# Interface substitutions in a minibinder against an Idiomarina DUF7673 protein

The site on this DUF7673 domain-containing protein from Idiomarina poses a mixed chemical problem. Its helices present aliphatic side chains among charged ones, while an adjoining loop exposes backbone groups that need hydrogen-bond partners. A binder has to cover the nonpolar surface without leaving polar groups buried and unpaired.

Target sequence: MSELSKYLAEQKKQYLSVISESSRGQSAYQLAKVALEHSGSSSAAAASLLLSLEYGKGFNLQDLVRFDSENRAHADLVITGCIAHELWPSVWMSEAGYDGKSLIREVRNKWE

Starting 63-residue minibinder: SAEDLSEEEQAEYVKAAADYYEELGKGGGRVVVFPSDPDDWKTWELFVVSPEKIAEIEAEYAQ

Predicted starting complex, target first:
């Protein structure tokens, strides 16, 4: 089994777990926490994704490689939601009970 | 993370994601993967925006 195939199998496992346990808003919140609580490449990727979806900017798809399998699953739940429902991360987080506007502003302030 | 994959495997991973998101957005006109260099997967950007914004982005990059 190739390394890519092993990685995709683990990613699928994590995605099935995430969709069974998380709403889109909870997934967006998880990415916001990653962006705010850390400073590594996965934090930068989480911030870039959230800000791109929120403000209509391009997200460099190369950055997907920086997520671990769990956070890539959260990213997919948010991305697919924004594609399907014409909504954005702050709205999803607010529907889940978080202060989505404030969280996105914090991410923007930290990473812009 | 997928950073441990070879560059060729990372390219395959990213291209598969791009295809997936574009297929999900088919018919809505709200999704584009815009490769500023189609031969360099590292330049590919995902936009999830209104059809009017897509047209603005494409016009801006065409100049």

Binding has not been measured, and all structures and outcomes described here are computational predictions.

In the starting model, the binder's first helix lies across target L4, L61, V65 and T80, and its second strand pairs with the backbone of target F59 and L61. Each trial modifies the incumbent, the best design so far, and is compared with it. Substitutions are carried forward only when the variant becomes the incumbent.

## Trial 1

Substituting A to M at position 16, W to A at position 44 and I to V at position 54 leaves the predicted stability of the complex essentially unchanged. In the first helix, M16 reaches target L8, whereas position 54 stays off the interface. A44 retains the strand's backbone hydrogen bond to target L61, which needs no indole ring, although binder K42 loses its bond to target N60. The starting design remains the incumbent.

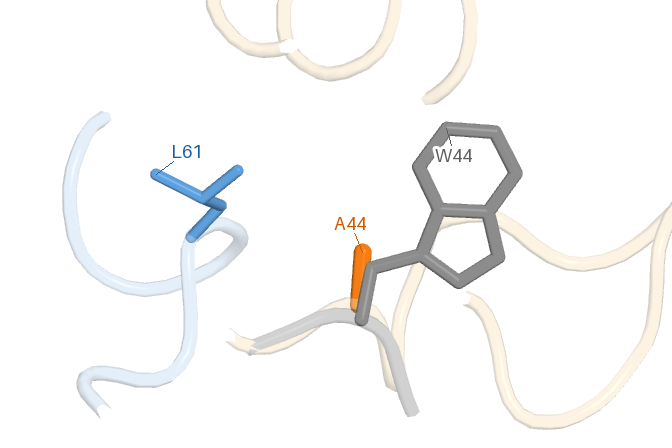
W to A at position 44 beside target L61, with the old side chain gray, the new one orange and the target blue. Throughout, dashed lines are the polar contacts of just the one model drawn; some don't hold up in repeat predictions, and the text doesn't count them.

## Trial 2

The variant with G to T at position 28 and V to A at position 31, modelled with the target, appears to be a stronger binder. Where glycine makes no steady contact, T28 at the end of the first helix hydrogen-bonds to the backbone of target I83 and rests against A84. The smaller A31, in the first strand, still touches target I83, while binder Y21 loses target L61. Threonine's hydroxyl and methyl groups plausibly suit this partly polar edge, but neither substitution is tested alone. Both are carried forward.

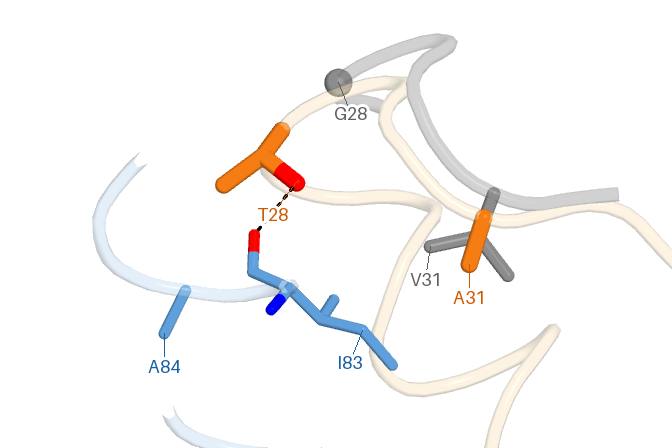
G to T at position 28 and V to A at position 31, with target I83 and A84.

## Trial 3

With A to M at position 16, E to S at position 45 and Y to F at position 61, the design is expected to bind about as tightly as the incumbent. M16 again meets target L8 without evident net benefit. In the second strand, the shorter S45 keeps target G58 but gives up F59. Binder position 61, in the second helix, has no steady target contact with either ring.

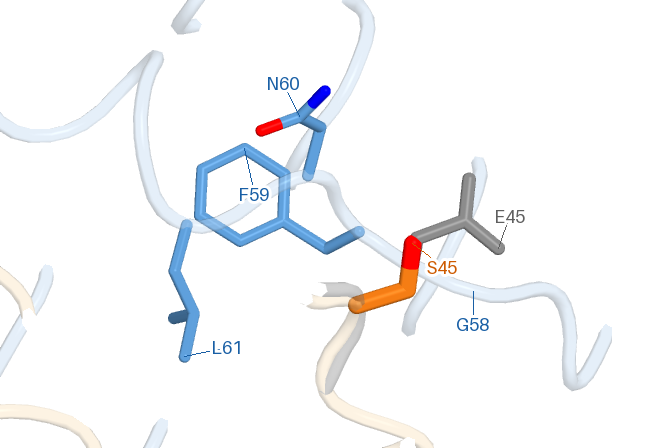
E to S at position 45, alongside target residues G58 through L61.

## Trial 4

With E to A at position 22 and E to S at position 45 introduced, predicted affinity holds roughly steady. Position 22 in the first helix engages the target neither before nor after. S45 again loses target F59, suggesting that the glutamate's packing there contributes little.

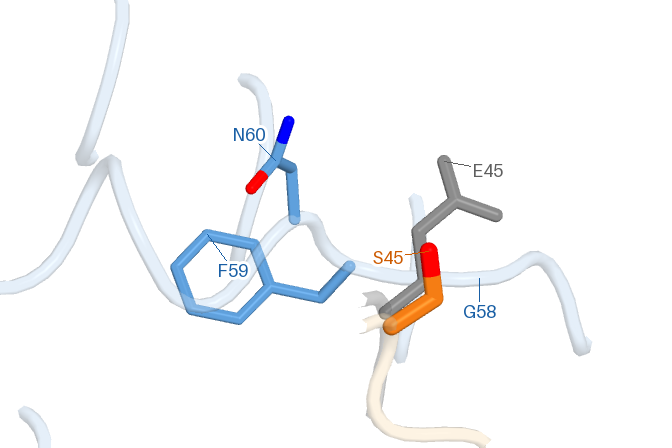
E to S at position 45, near target G58, F59 and N60.

## Trial 5

As a variant of the incumbent, the design with V to Y at position 14, L to S at position 46 and F to Y at position 47 is predicted to be a far weaker binder. It cannot be placed reliably on the target, so its contacts are unknown. In the incumbent, V14 and L46 both touch target L61, and F47 lies against target K57 and G58. Crowding target L61 from one side while removing its hydrophobic cover on another could explain the loss.

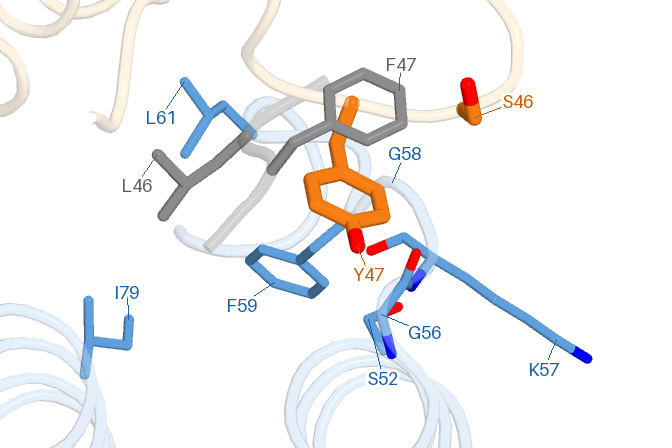
L to S at position 46 and F to Y at position 47, overlaid on the incumbent's pose near target K57, F59 and L61.

## Trial 6

Substituting E to R at position 12, L to F at position 46 and F to L at position 47 greatly destabilizes the modelled complex. R12 keeps the contact with target L4. F46 preserves the backbone bond to target F59 and touches I79 as well as L61, while L47 trades target G58 for G56. Binder T28 and V49 lose target A84 and G56, respectively. These modest changes do not readily explain so large an effect.

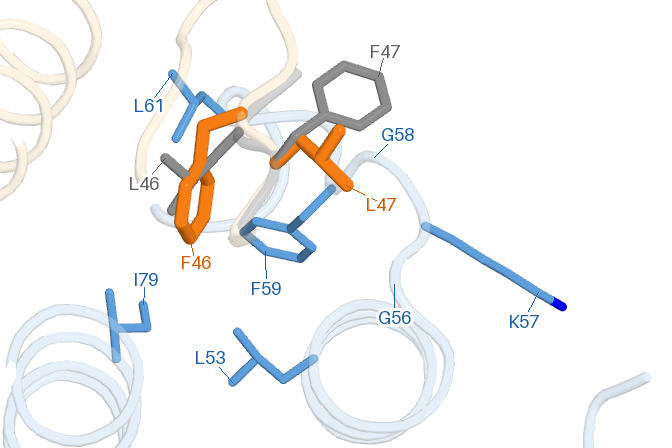
L to F at position 46 and F to L at position 47, with target G56 through F59, L61 and I79.

## Trial 7

The variant with A to G at position 2, L to R at position 46 and V to T at position 48 seems a much weaker binder when modelled. The binder shifts, although G2 retains backbone bonding to target V65. R46 abandons target F59 and L61 for G56, and T48 loses valine's contacts with target L53, C82 and I83. Charged and hydroxyl-bearing side chains are costly to remove from water, which probably makes them poor partners for these nonpolar residues.

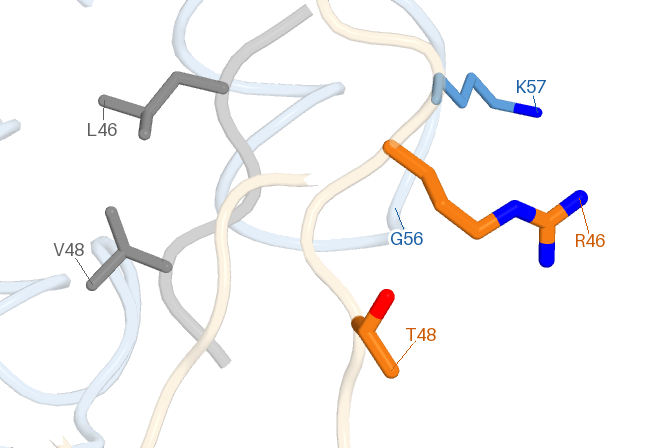
L to R at position 46 and V to T at position 48, near target G56 and K57, with the incumbent overlaid on the new pose.

## Trial 8

By prediction, the design with A to E at position 18 and G to A at position 25 may well bind as tightly as the incumbent. Both positions lie in the first helix. The longer E18 turns a glancing contact with target L61 into a fuller one, and A25, like glycine, only grazes target I83. Binder Y21 gains target L61 but loses a hydrogen bond to R72, so the changes may offset each other.

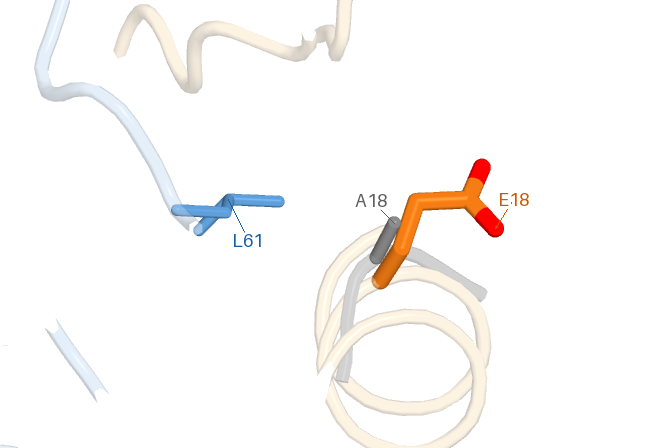
A to E at position 18, beside target L61.

## Trial 9

With L to M at position 5, Y to H at position 21 and A to G at position 31 introduced, computed affinity falls sharply. In the incumbent, L5 covers target E3 and L4, and A31 touches target I83. Binder Y21 hydrogen-bonds to target R72 and D76 while lying against I79, T80 and I83. The variant sits differently, and none of its new residues holds a steady contact. Histidine may lack tyrosine's reach across polar and nonpolar partners, though the other substitutions could also contribute.

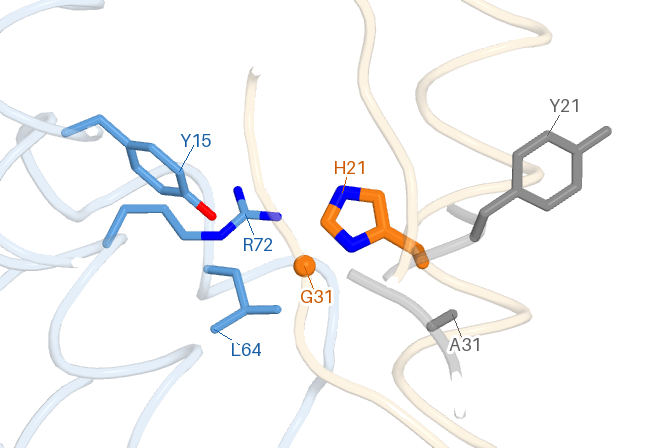
Y to H at position 21 and A to G at position 31, with target Y15, L64 and R72 and the incumbent overlaid on the new pose.

## Trial 10

The design with Y to Q at position 13 and F to K at position 47 is a weaker predicted binder than the incumbent. In the first helix, Y13 nestles among target L4, Y7, L8, L64 and V65 and hydrogen-bonds to Q11 and R72. Glutamine merely brushes target V65 and R72, presumably because an amide cannot fill the space of an aromatic ring. K47 keeps target G58 but loses the like-charged K57.

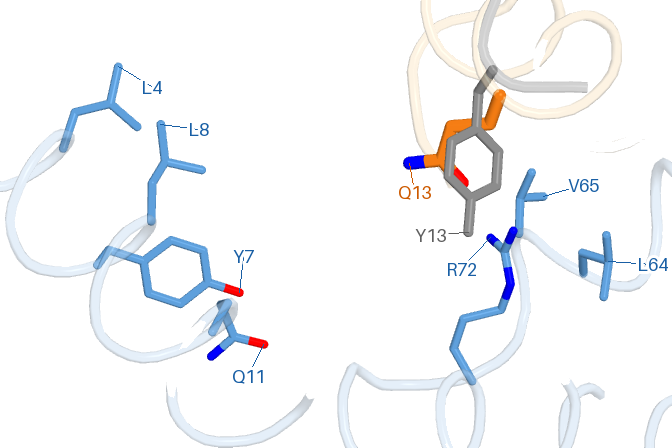
Y to Q at position 13, among target L4, Y7, L8, Q11, L64, V65 and R72.

## Trial 11

Substituting E to A at position 22, L to N at position 24 and V to L at position 32 is predicted to stabilize the complex. N24, in the first helix, touches target T80 and I83 just as leucine does, and positions 22 and 32 stay off the interface. Binder Y21 gains target L61 and L64 while losing I83 and its bond to R72. The contacts offer no clear cause for the gain. All three substitutions are carried forward.

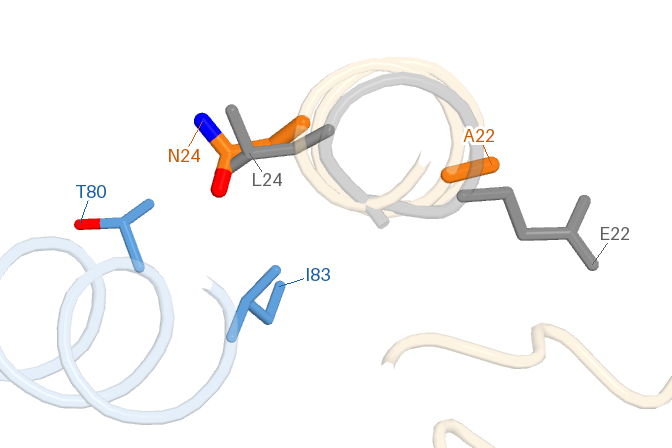
L to N at position 24 and E to A at position 22, with target T80 and I83.

## Trial 12

The variant with N to L at position 24 and E to S at position 45, as modelled, seems little different as a binder. The restored L24 touches target T80 but not I83, and S45 loses target F59. Binder Y21 returns to target R72 and I83 at the expense of L61 and L64. Asparagine alone therefore seems unlikely to explain the preceding gain.

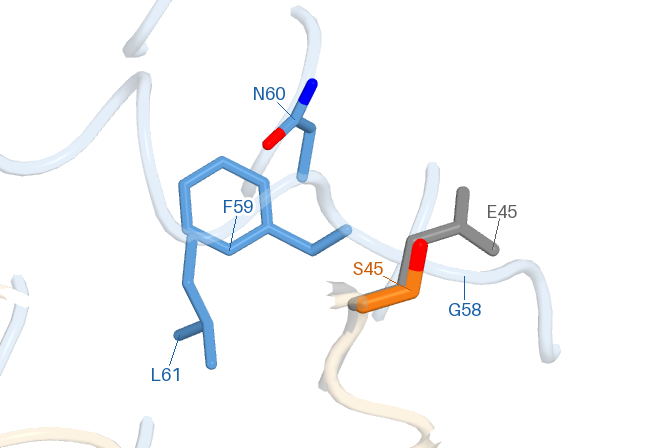
E to S at position 45, beside target G58, F59, N60 and L61.

## Trial 13

With W to A at position 44, E to S at position 45 and I to L at position 57, the design is expected to bind less tightly than the incumbent. A44 keeps its backbone bond to target L61, S45 loses target F59, and position 57 remains outside the interface. Nearby, binder K42 releases target N60 and Q62. Trimming adjacent strand residues may loosen the loop that precedes them.

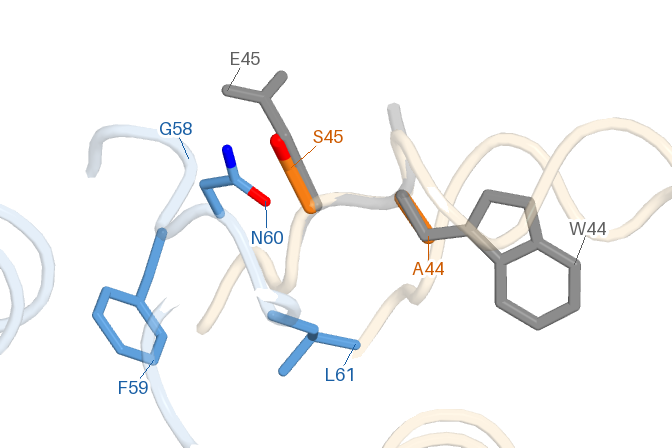
W to A at position 44 and E to S at position 45, along target G58 through L61.

## Trial 14

With N to L at position 24, E to S at position 45 and I to L at position 57 introduced, modelled affinity stays about level. L24 keeps target T80 and I83, S45 retains only target G58, and L57 makes no steady contact. The substitutions shared with trial 13 thus appear tolerable in a design that keeps W44.

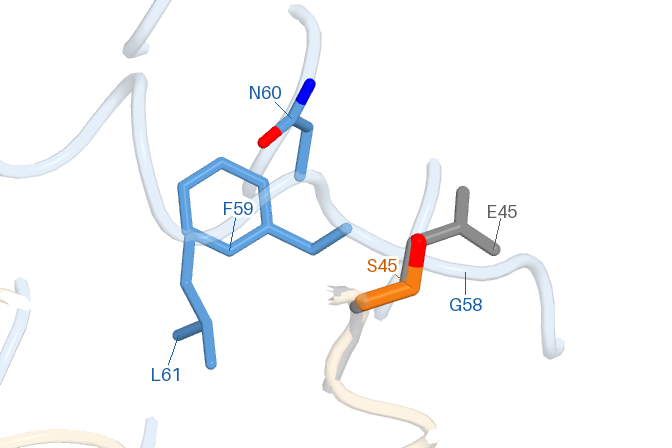
E to S at position 45, with the target loop from G58 to L61.

## Trial 15

As a variant of the incumbent, the design with N to L at position 24, W to Y at position 44 and A to K at position 55 is predicted to bind more weakly. L24 preserves asparagine's contacts, and position 55 stays clear of the target. Y44 adds packing against target L61 to its backbone bond, but binder Q10, Y21 and T28 lose target V65, L64 and A84, respectively. A local gain may be outweighed by rearrangement along the first helix.

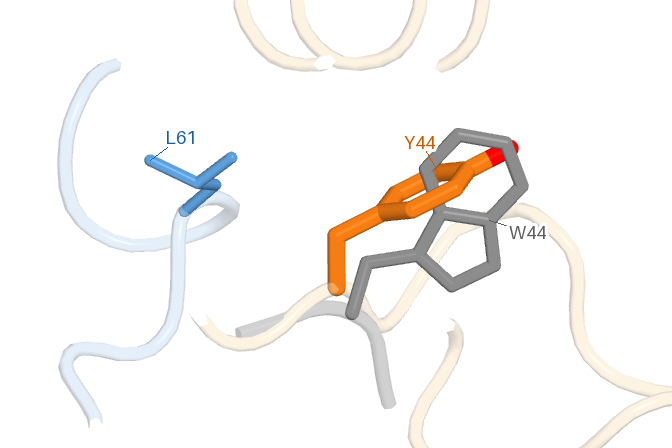
W to Y at position 44, beside target L61.

## Trial 16

Substituting W to A at position 44 and E to S at position 45 destabilizes the computed complex. The backbone bond to target L61 survives, but S45 loses target F59, binder W41 and K42 lose target Q62 and N60, respectively, and binder E3 loses its salt bridge to target R66. Each substitution is tolerated in other combinations, so the cost may arise from pairing them, or from a greater dependence on W44 in this incumbent.

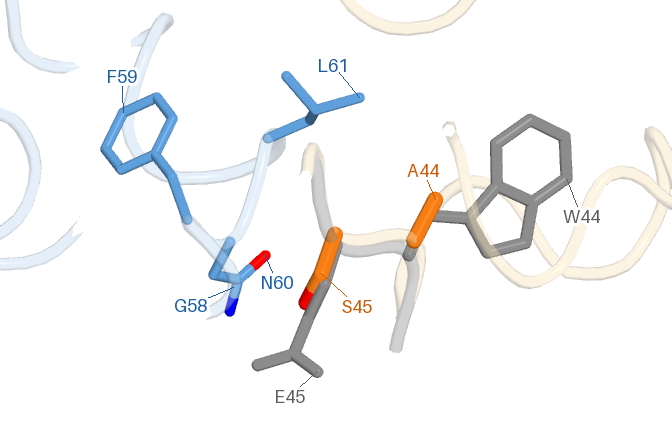
W to A at position 44 and E to S at position 45, near target G58 through L61.

## Trial 17

The variant with Y to V at position 21 and L to M at position 46 appears, when modelled, to be a far weaker binder. No dependable binding geometry emerges. In the incumbent, Y21 and L46 converge on target L61 and I79, and Y21 hydrogen-bonds to target D76. Valine cannot supply that bond, and flexible methionine may fill the shared patch less well than leucine.

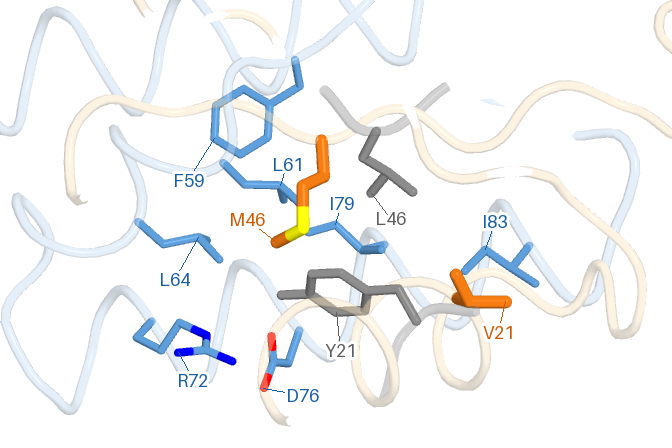
Y to V at position 21 and L to M at position 46, overlaid on the incumbent's pose near target L61, D76 and I79.

## Trial 18

With E to S at position 9 and L to I at position 46, the design is expected to bind far less tightly than the incumbent. Its placement is too uncertain to assign contacts. In the incumbent's first helix, E9 rests against target L4 and hydrogen-bonds to its backbone, which serine may be too short to reach. Isoleucine branches closer to the backbone than leucine and may fit poorly against target L61 and I79. The two effects cannot be separated.

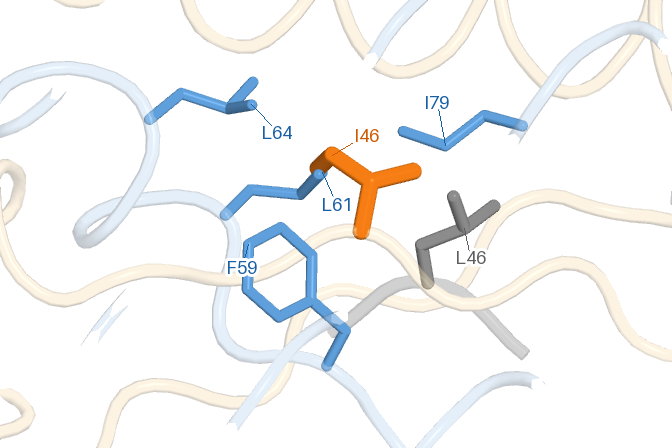
L to I at position 46, overlaid on the incumbent's pose with target F59, L61, L64 and I79.

## The final design and what the target wants

The best design overall comes from trial 11 and is predicted to bind better than the start. It carries A22, N24, T28, A31 and L32.

Final sequence: SAEDLSEEEQAEYVKAAADYYAENGKGTGRALVFPSDPDDWKTWELFVVSPEKIAEIEAEYAQ

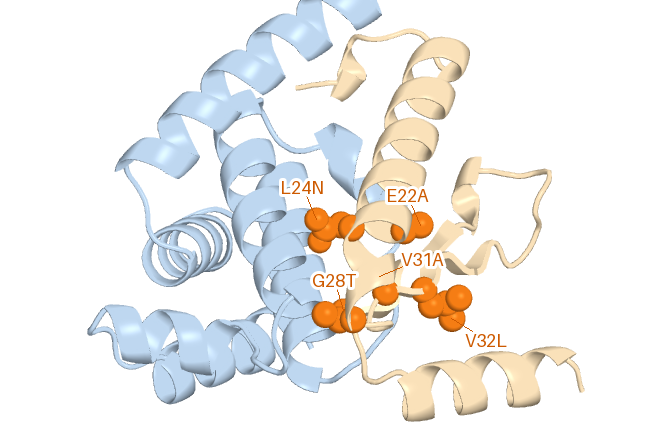
The final complex, with the target pale blue, the binder pale orange and side chains that differ from the start as orange spheres.

The predictions favor a binder that grips this site with both a helix and a strand. On the helix, Y13 and Y21 set aromatic rings against nonpolar surface while hydrogen-bonding to target Q11, R72 and D76, and the long, acidic E9 reaches the backbone of target L4. Near target I83, the pairing of T28 with a small A31 is favored, while position 24 accepts asparagine or leucine.

On the strand, the models favor backbone pairing with target F59 and L61, leucine at position 46 and nonpolar V48, with W44 and F47 best retained. Every variant that replaces L46, even conservatively, has much weaker predicted binding, although each also carries other substitutions. The predictions likewise argue against shrinking the two tyrosines, placing polar groups at positions 46 and 48, or trimming positions 44 and 45 together. Extra contacts from positions 16 and 18 bring no evident predicted benefit.